Student: The target is a SAM domain-containing protein from Rhabditomorpha: MTSAQEVFHTTVSHRPICFWTASDVDDWLRRRRPKLALKYSLYFLRHNVTGRVLVDITDGDLEEIGISSYDERQDLLLEIRKEKLYSDLDELSKLKSQNLRE

The starting minibinder is: PRKLSKKERKKLRADAADQAMDLFEEFGIADASAEEQRAFLKKLLRQAKKDKNNPQEQFMIEISQESIEKLDEGGPDALRAFLEEAAAEDDQ

Folding the sequences together gives this model.
């Protein structure tokens, strides 16, 4: 592993999800839900789940990929929703951090 | 597509309320001002509407709309009570 700044530089958390490659999606999944990544990384890769696919993915799509567990599909959809919200709330997060110091 | 039973609908609604509470904790909104909570709920609502044909998103839309109503009626305490009650409904 390179320095902490180079590791930070190579992460995909700074780009809109729709520009993520399939490898970026896999890295994200391993970071957020490592146990689900161990189970389903190959399913995502086999179906070429890029960020563009991920942003519009539905419960039915996840079931078609082969994720038969409702609870695991809901966990994945929640993580995707969180990632979309992080992108949309960057300015609100800055204001919130400032307010929380009070 | 299979029509959802009454029991399945209660579970999906409770799950949406649970997700909303989890999102509030993740983003630090649980202790935020009513204005910030309202803005967050509007973003949840907008996001869920992009896939409104998905039953889970239909319930997230419903929960988000009702949450805004409760927030406007009784502030953050009323919102919290509503989400906790909605999340507990599938246990009944």
């Amino acid at each position: 592993m390179t320095s902490a700044q180079e590791v930070f530089h190579t992460t995909v958390s700074h780009r809109p999800i729709c520009f993520w490659t399939a490898s970026d999606v896999d890295d994200w999944l391993r970071r957020r839900r490592p146990k689900l990544a161990l189970k389903y990384s190959l399913y995502f890769l086999r179906h070429n789940v890029t960020g563009r696919v991920l942003v519009d993915i539905t419960d039915g799509d996840l079931e078609e990929i082969g994720i038969s567990s409702y609870d695991e599909r809901q966990d994945l959809l929640l993580e995707i929703r969180k990632e979309k919200l992080y992108s949309d709330l960057d300015e609100l997060s800055k204001l919130k951090s400032q307010n929380l110091r009070e | 597509p299979r029509k959802l039973s009454k029991k399945e609908r209660k579970k999906l609604r409770a799950d949406a309320a649970d997700q909303a509470m989890d999102l509030f904790e993740e983003f630090g909104i649980a202790d935020a001002s009513a204005e910030e909570q309202r803005a967050f709920l509007k973003k949840l609502l907008r996001q869920a509407k992009k896939d409104k044909n998905n039953p889970q998103e239909q319930f997230m839309i419903e929960i988000s709309q009702e949450s805004i109503e409760k927030l406007d009626e009784g502030g953050p305490d009323a919102l919290r009570a509503f989400l906790e009650e909605a999340a507990a409904e599938d246990d009944q």

Where do they meet?

Tutor: Three binder helices face a mostly helical target site, where Tyr70, Leu78, Leu85, Tyr86 and Leu89 lie among the positive Arg81, Lys82 and Lys84. All structures and outcomes here are computed predictions, untested by experiment. Each variant edits the best binder so far, called the template.

Student: In helix 1, Lys11 rests against target Tyr70. Does Lys11Trp weaken or strengthen binding?

Tutor: It is predicted to weaken it greatly. No reliable pose emerges; lost charge or added bulk could be responsible.

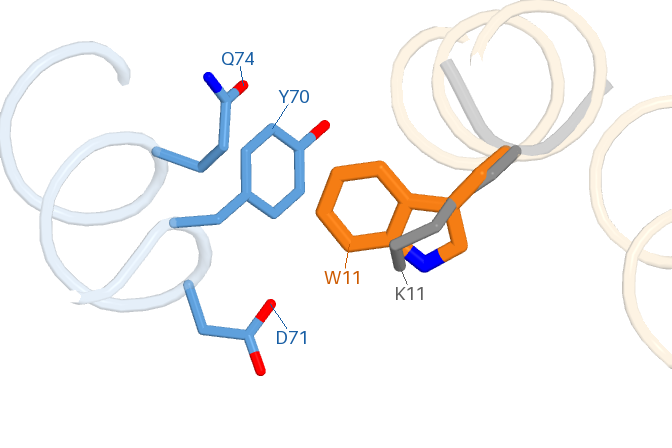
Lys11Trp is overlaid on the template's pose by target Tyr70, Asp71 and Gln74, with the old side chain gray, the new orange and target residues blue. Dashes in these pictures mark polar contacts in a single prediction; the discussion ignores those that don't recur across predictions.

Student: Glu57, in helix 3, forms a salt bridge with target Arg81. Is Glu57Arg worth synthesizing for tighter binding?

Tutor: No, predicted binding is far worse. Its placement is uncertain, plausibly because attraction becomes repulsion.

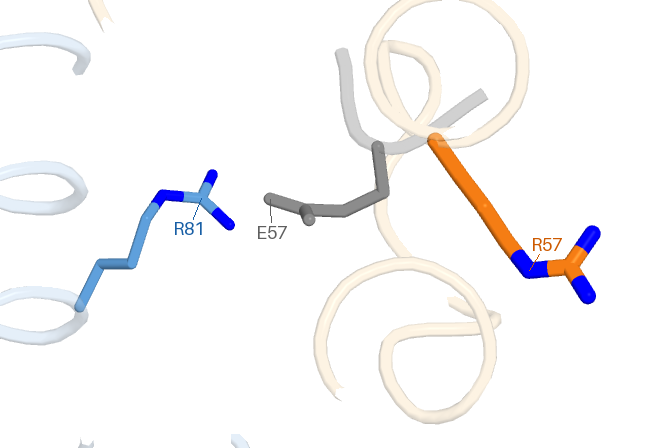
Glu57Arg is overlaid beside target Arg81.

Student: Lys11 touches target Tyr70, while Leu23, also in helix 1, nestles among target Leu78, Arg81, Lys82 and Leu85. Is Lys11Phe with Leu23Asp neutral?

Tutor: No, it is modelled as very detrimental, with no dependable pose. Burying aspartate may be costly, but neither edit is isolated.

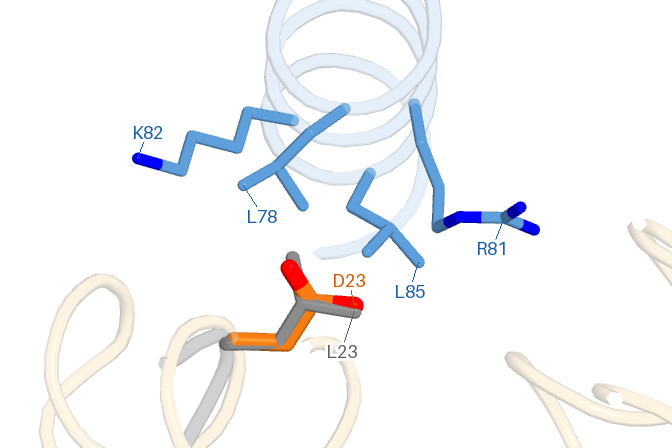
Leu23Asp is overlaid among target Leu78, Arg81, Lys82 and Leu85.

Student: Does Glu57Lys, at the bridge to target Arg81, weaken or strengthen binding?

Tutor: It sharply weakens predicted binding, leaving the pose unresolved. Both positive replacements fail, suggesting that Arg81 needs an acidic partner.

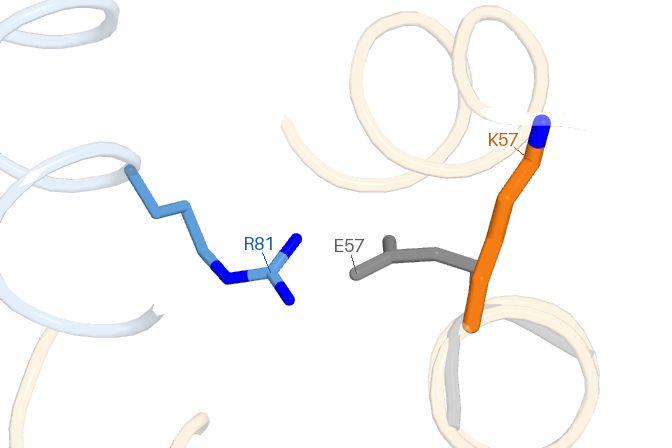
Glu57Lys is overlaid beside target Arg81.

Student: Glu26 in helix 1 bridges to target Lys82 and hydrogen-bonds to Tyr86; binder Lys43 in helix 2 touches target Leu89. Is Glu26Trp with Lys43Glu worth making?

Tutor: No, it is expected to bind far worse. No convincing complex forms. Losing Glu26's polar bonds may matter, as may the charge reversal at 43.

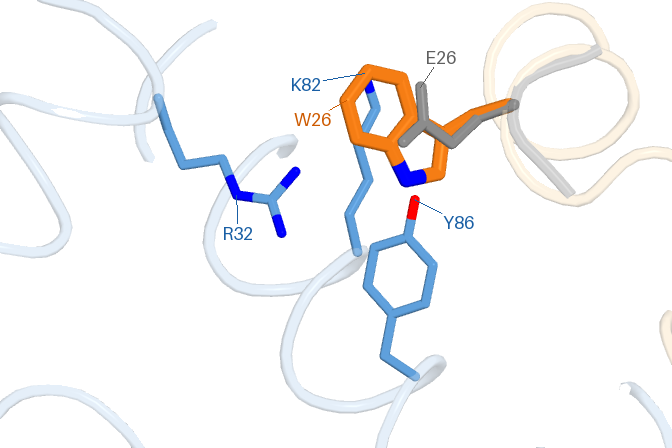
Glu26Trp is overlaid near target Arg32, Lys82 and Tyr86.

Student: Is Lys43Arg, at that contact with target Leu89, neutral?

Tutor: No, it is predicted to be beneficial and becomes the template. Arg43 lies against target Leu92, perhaps helped by its longer reach. Binder Asp15 also gains packing against target Tyr70.

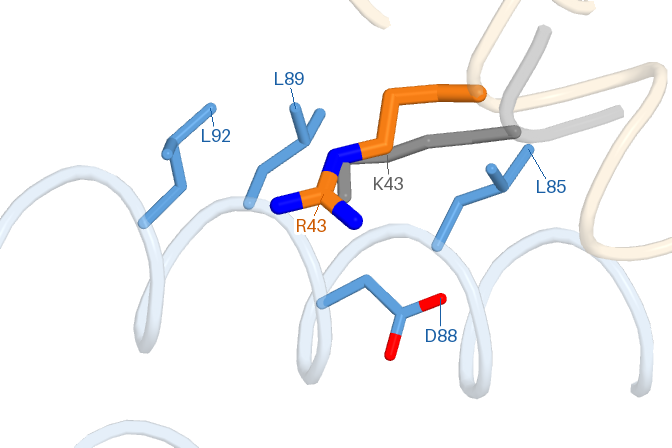
Lys43Arg appears with target Leu85, Asp88, Leu89 and Leu92.

Student: The binder's loop residue Asp51 now sits near the like-charged target Asp56. Does Asp51Leu weaken or strengthen binding?

Tutor: Neither; predicted binding is about steady, so the template stays. Leucine only grazes target Val55, Asp56 and Lys84, and binder Leu23 loses contact with target Arg81, possibly offsetting any relief from repulsion.

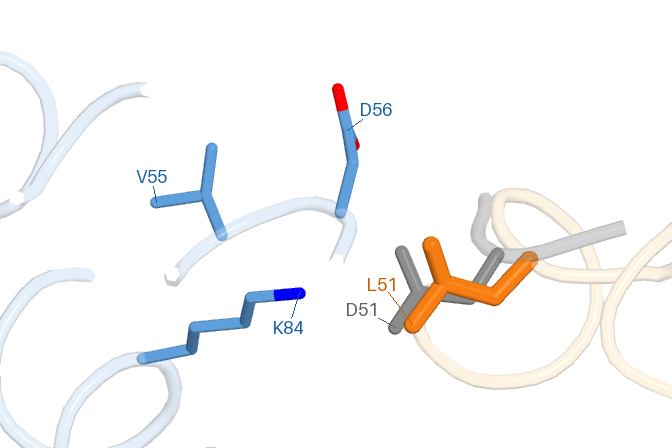
Asp51Leu appears with target Val55, Asp56 and Lys84.

Student: Phe27 in helix 1 presses against target Lys82, Leu85, Tyr86 and Leu89. Is Phe27Met worth synthesizing?

Tutor: No, computed binding is far worse. Methionine keeps those neighbors but may fill the space less well than a rigid ring. Binder Gln19 also loses its hydrogen bond to target Gln74.

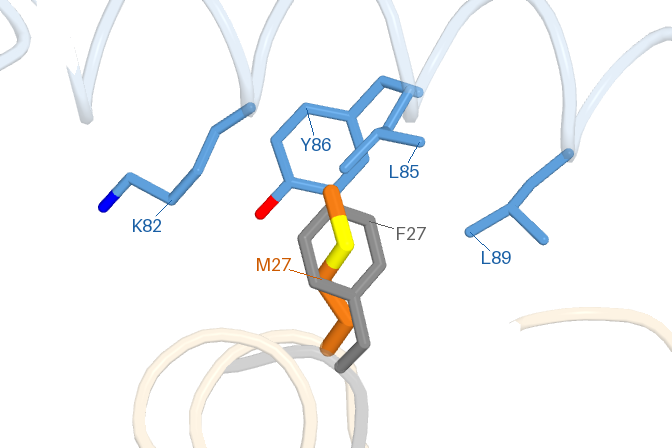
Phe27Met appears with target Lys82, Leu85, Tyr86 and Leu89.

Student: Is Lys11Glu, reversing the charge against target Tyr70, neutral for binding?

Tutor: No, it is predicted to be very detrimental, without a trustworthy pose. Every replacement here removes a positive charge, which might suit nearby target Asp71.

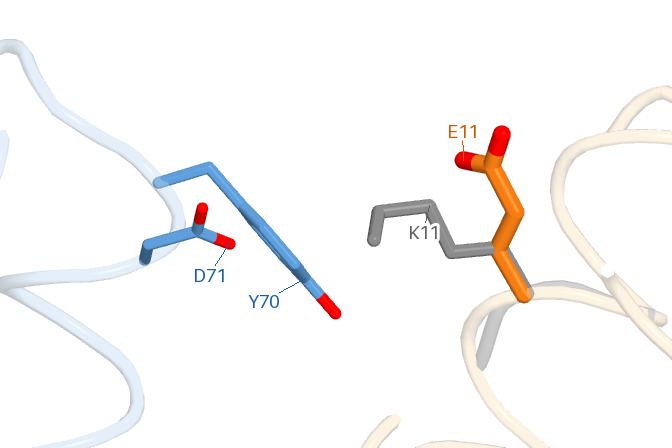
Lys11Glu is overlaid by target Tyr70 and Asp71.

Student: Lys50 in helix 2 has no lasting contact, and Gln56 in helix 3 hydrogen-bonds to target Gln74. Does Lys50Ala with Gln56Phe weaken or strengthen binding?

Tutor: The pair strengthens predicted binding, and both enter the template. Ala50 brushes target Thr58, and Phe56 skims target Tyr70, Gln74 and Arg81. The benefit may lie along helix 2, where Phe40, Arg43 and Gln47 gain contacts with target Leu85, Asp88 and Arg81, respectively, although binder Lys11 and Asp15 release target Tyr70. Neither edit earns credit alone.

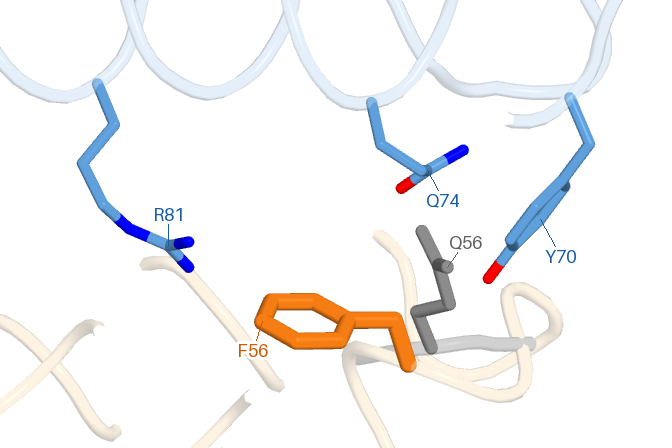
Gln56Phe appears with target Tyr70, Gln74 and Arg81, the old binder overlaid on the new pose.

Student: Glu26 still pairs with target Lys82 and Tyr86. Is Glu26Arg worth making?

Tutor: No, it is expected to bind far worse. The pose changes, with arginine bridging to target Glu83, touching Tyr86 and approaching the positive Arg32. That apparently cannot replace the original pairing.

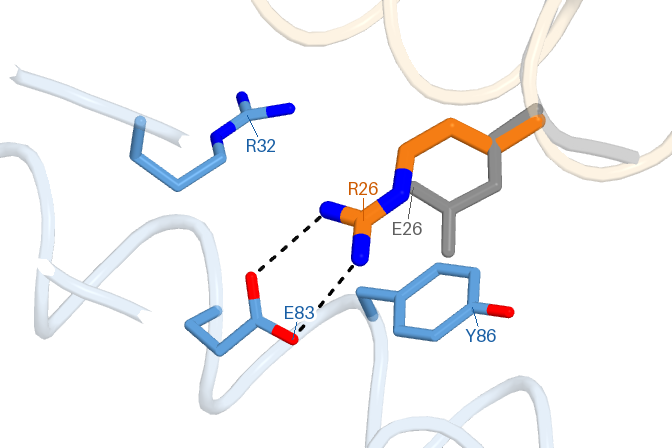
Glu26Arg appears in the new pose with target Arg32, Glu83 and Tyr86.

Student: Gln47 hydrogen-bonds to target Arg81 and touches Leu85; binder Asp51 touches target Thr58 and bonds to Asp59's backbone. Is Gln47Ile with Asp51Ile neutral?

Tutor: No, it is modelled as very detrimental, with no settled pose. Isoleucine side chains cannot make either hydrogen bond, which may explain it.

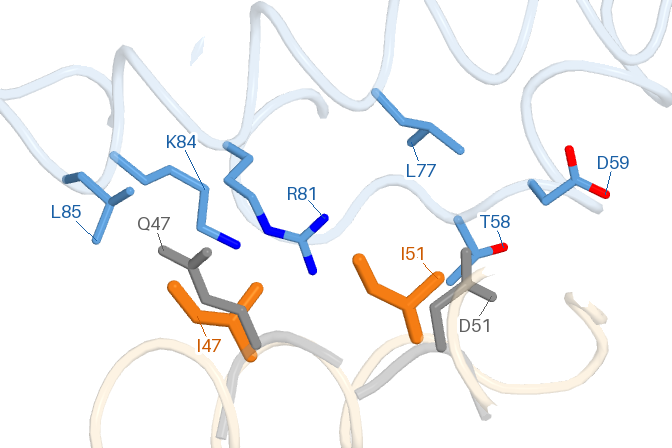
Gln47Ile and Asp51Ile are overlaid near target Thr58, Asp59, Arg81 and Leu85.

Student: Gln47 holds target Arg81, which binder Phe56 only skims. Does Gln47His with Phe56Leu weaken or strengthen binding?

Tutor: It weakens predicted binding. His47 touches target Lys84 and Leu85 and bonds to Asp88, while binder Leu56 meets target Gln74. The cost may be the lost Arg81 bond, or binder Phe40 and Leu44 leaving target Leu85.

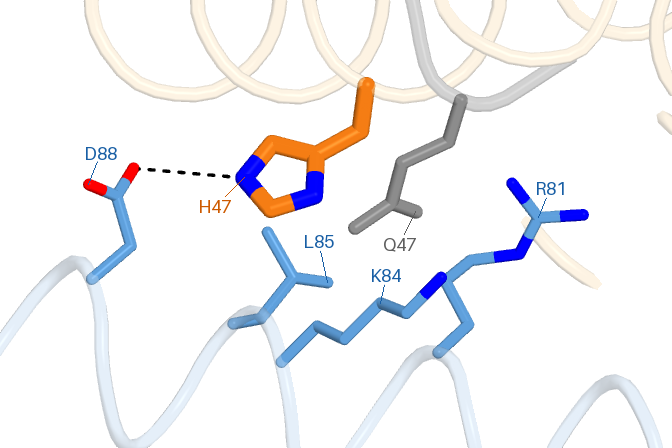
Gln47His appears with target Arg81, Lys84, Leu85 and Asp88.

Student: Pro55 in helix 3 lightly touches target Tyr70. Is Pro55Val worth synthesizing?

Tutor: No, computed binding is far worse. Valine finds no stable contact, and binder Gln47, Asp51 and Asn54 each lose a hydrogen bond to the target. Proline's rigidity may position the adjoining loop.

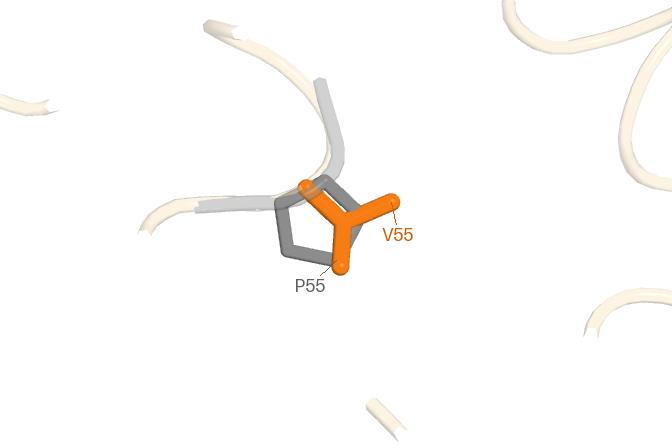
Pro55Val appears in the new pose, with no target residue close enough to draw.

Student: Phe27 currently lies against target Lys82, Leu85 and Tyr86. Is Phe27Ile neutral?

Tutor: No, it is predicted to be detrimental. Isoleucine touches target Tyr86 and Leu89 but misses Lys82 and Leu85. As with methionine, being hydrophobic seems insufficient without the ring's shape.

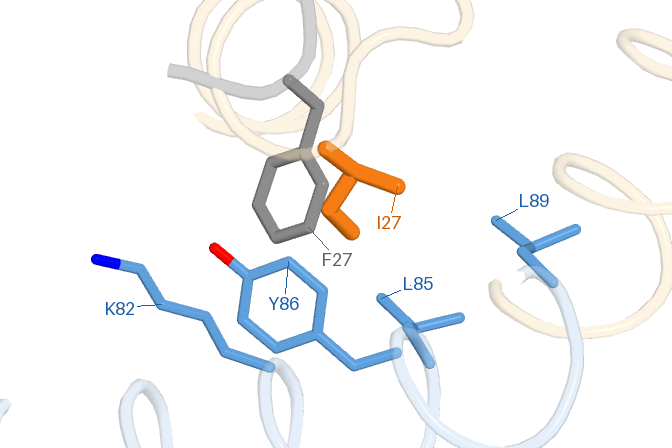
Phe27Ile appears with target Lys82, Leu85, Tyr86 and Leu89.

Student: Glu36 in helix 2 has no consistent target contact. Does Glu36Leu weaken or strengthen binding?

Tutor: It strengthens predicted binding and joins the template. Leucine just grazes target Leu89, and binder Gln47 adds packing against target Arg81. A nonpolar residue may suit this edge, though such modest contacts explain little.

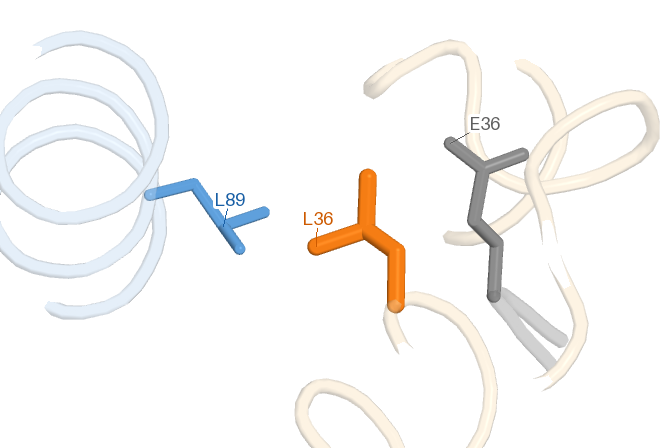
Glu36Leu appears beside target Leu89.

Student: Gln47 now both bonds to and leans on target Arg81. Is Gln47Asp worth making?

Tutor: Probably not; predicted binding looks about unchanged, so Gln47 stays. Aspartate forms salt bridges with target Arg81 and Lys84, apparently an even trade.

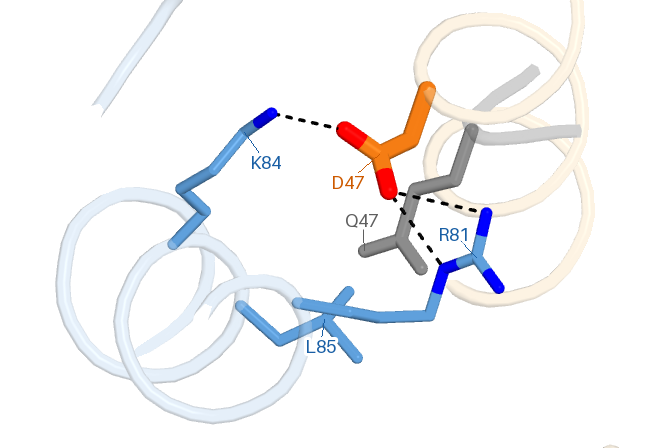
Gln47Asp appears with target Arg81, Lys84 and Leu85.

Student: Ile29, in a loop, brushes target Leu89, and Glu57 bridges to target Arg81. Is Ile29Leu with Glu57Asp neutral?

Tutor: No, it is modelled as detrimental. Asp57 keeps the bridge, Leu29 lacks a lasting contact, and binder Leu44 shifts from target Leu85 to Arg81. Either edit could be disturbing the packing.

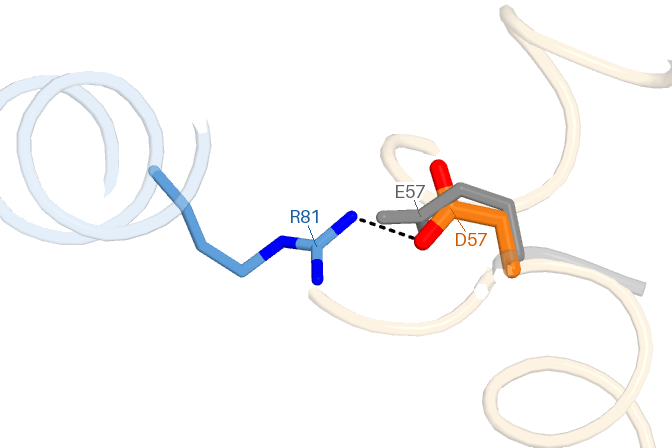
Glu57Asp appears beside target Arg81.

Student: Asp51 still contacts target Thr58 and Asp59's backbone. Does Asp51Tyr weaken or strengthen binding?

Tutor: It greatly weakens predicted binding. Tyrosine settles against target Val55, Asp56 and Lys84. Helix 1 gains contacts, but binder Asn54 loses its hydrogen bonds to target Tyr70 and Gln74, suggesting that the ring displaces the loop.

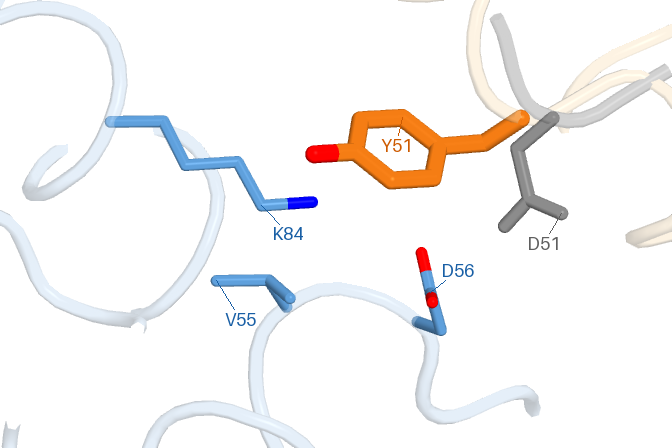
Asp51Tyr appears in the new pose with target Val55, Asp56 and Lys84.

Student: Which design is best overall?

Tutor: The one carrying Glu36Leu, Lys43Arg, Lys50Ala and Gln56Phe, predicted to bind far better than the start, with a confidently modelled interface: PRKLSKKERKKLRADAADQAMDLFEEFGIADASAELQRAFLKRLLRQAKADKNNPFEQFMIEISQESIEKLDEGGPDALRAFLEEAAAEDDQ

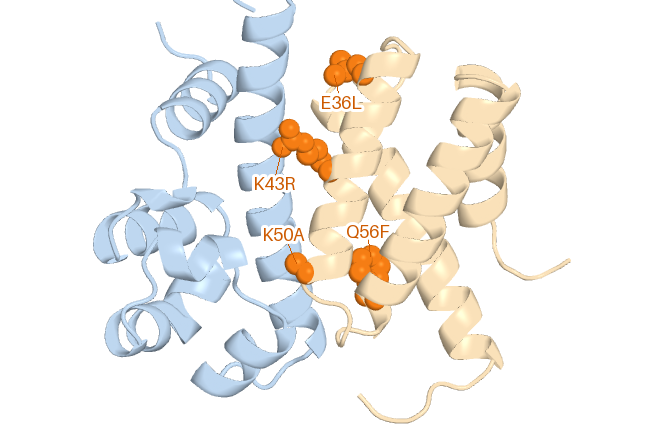
The final complex shows the target in pale blue and the binder in pale orange, with changed side chains as orange spheres.

Student: What does this target want from a binder?

Tutor: The predictions favor a hydrophobic center of binder Leu23, Phe27, Phe40 and Leu44 around target Leu85, with an aromatic ring at 27. Around it, they favor complementary charges: Glu26 for target Lys82, Glu57 for target Arg81, and Arg43 for target Asp88. Glutamine or aspartate at binder position 47 also serves Arg81. The binder's Asp51 and Asn54 supply loop hydrogen bonds, probably supported by Pro55, while Leu36 and the Ala50 and Phe56 pair help at the edges.

They argue against reversing the binder's charge at 11, 26 or 57, replacing Phe27 or Pro55, and placing bulky aromatic rings at 11 or 51.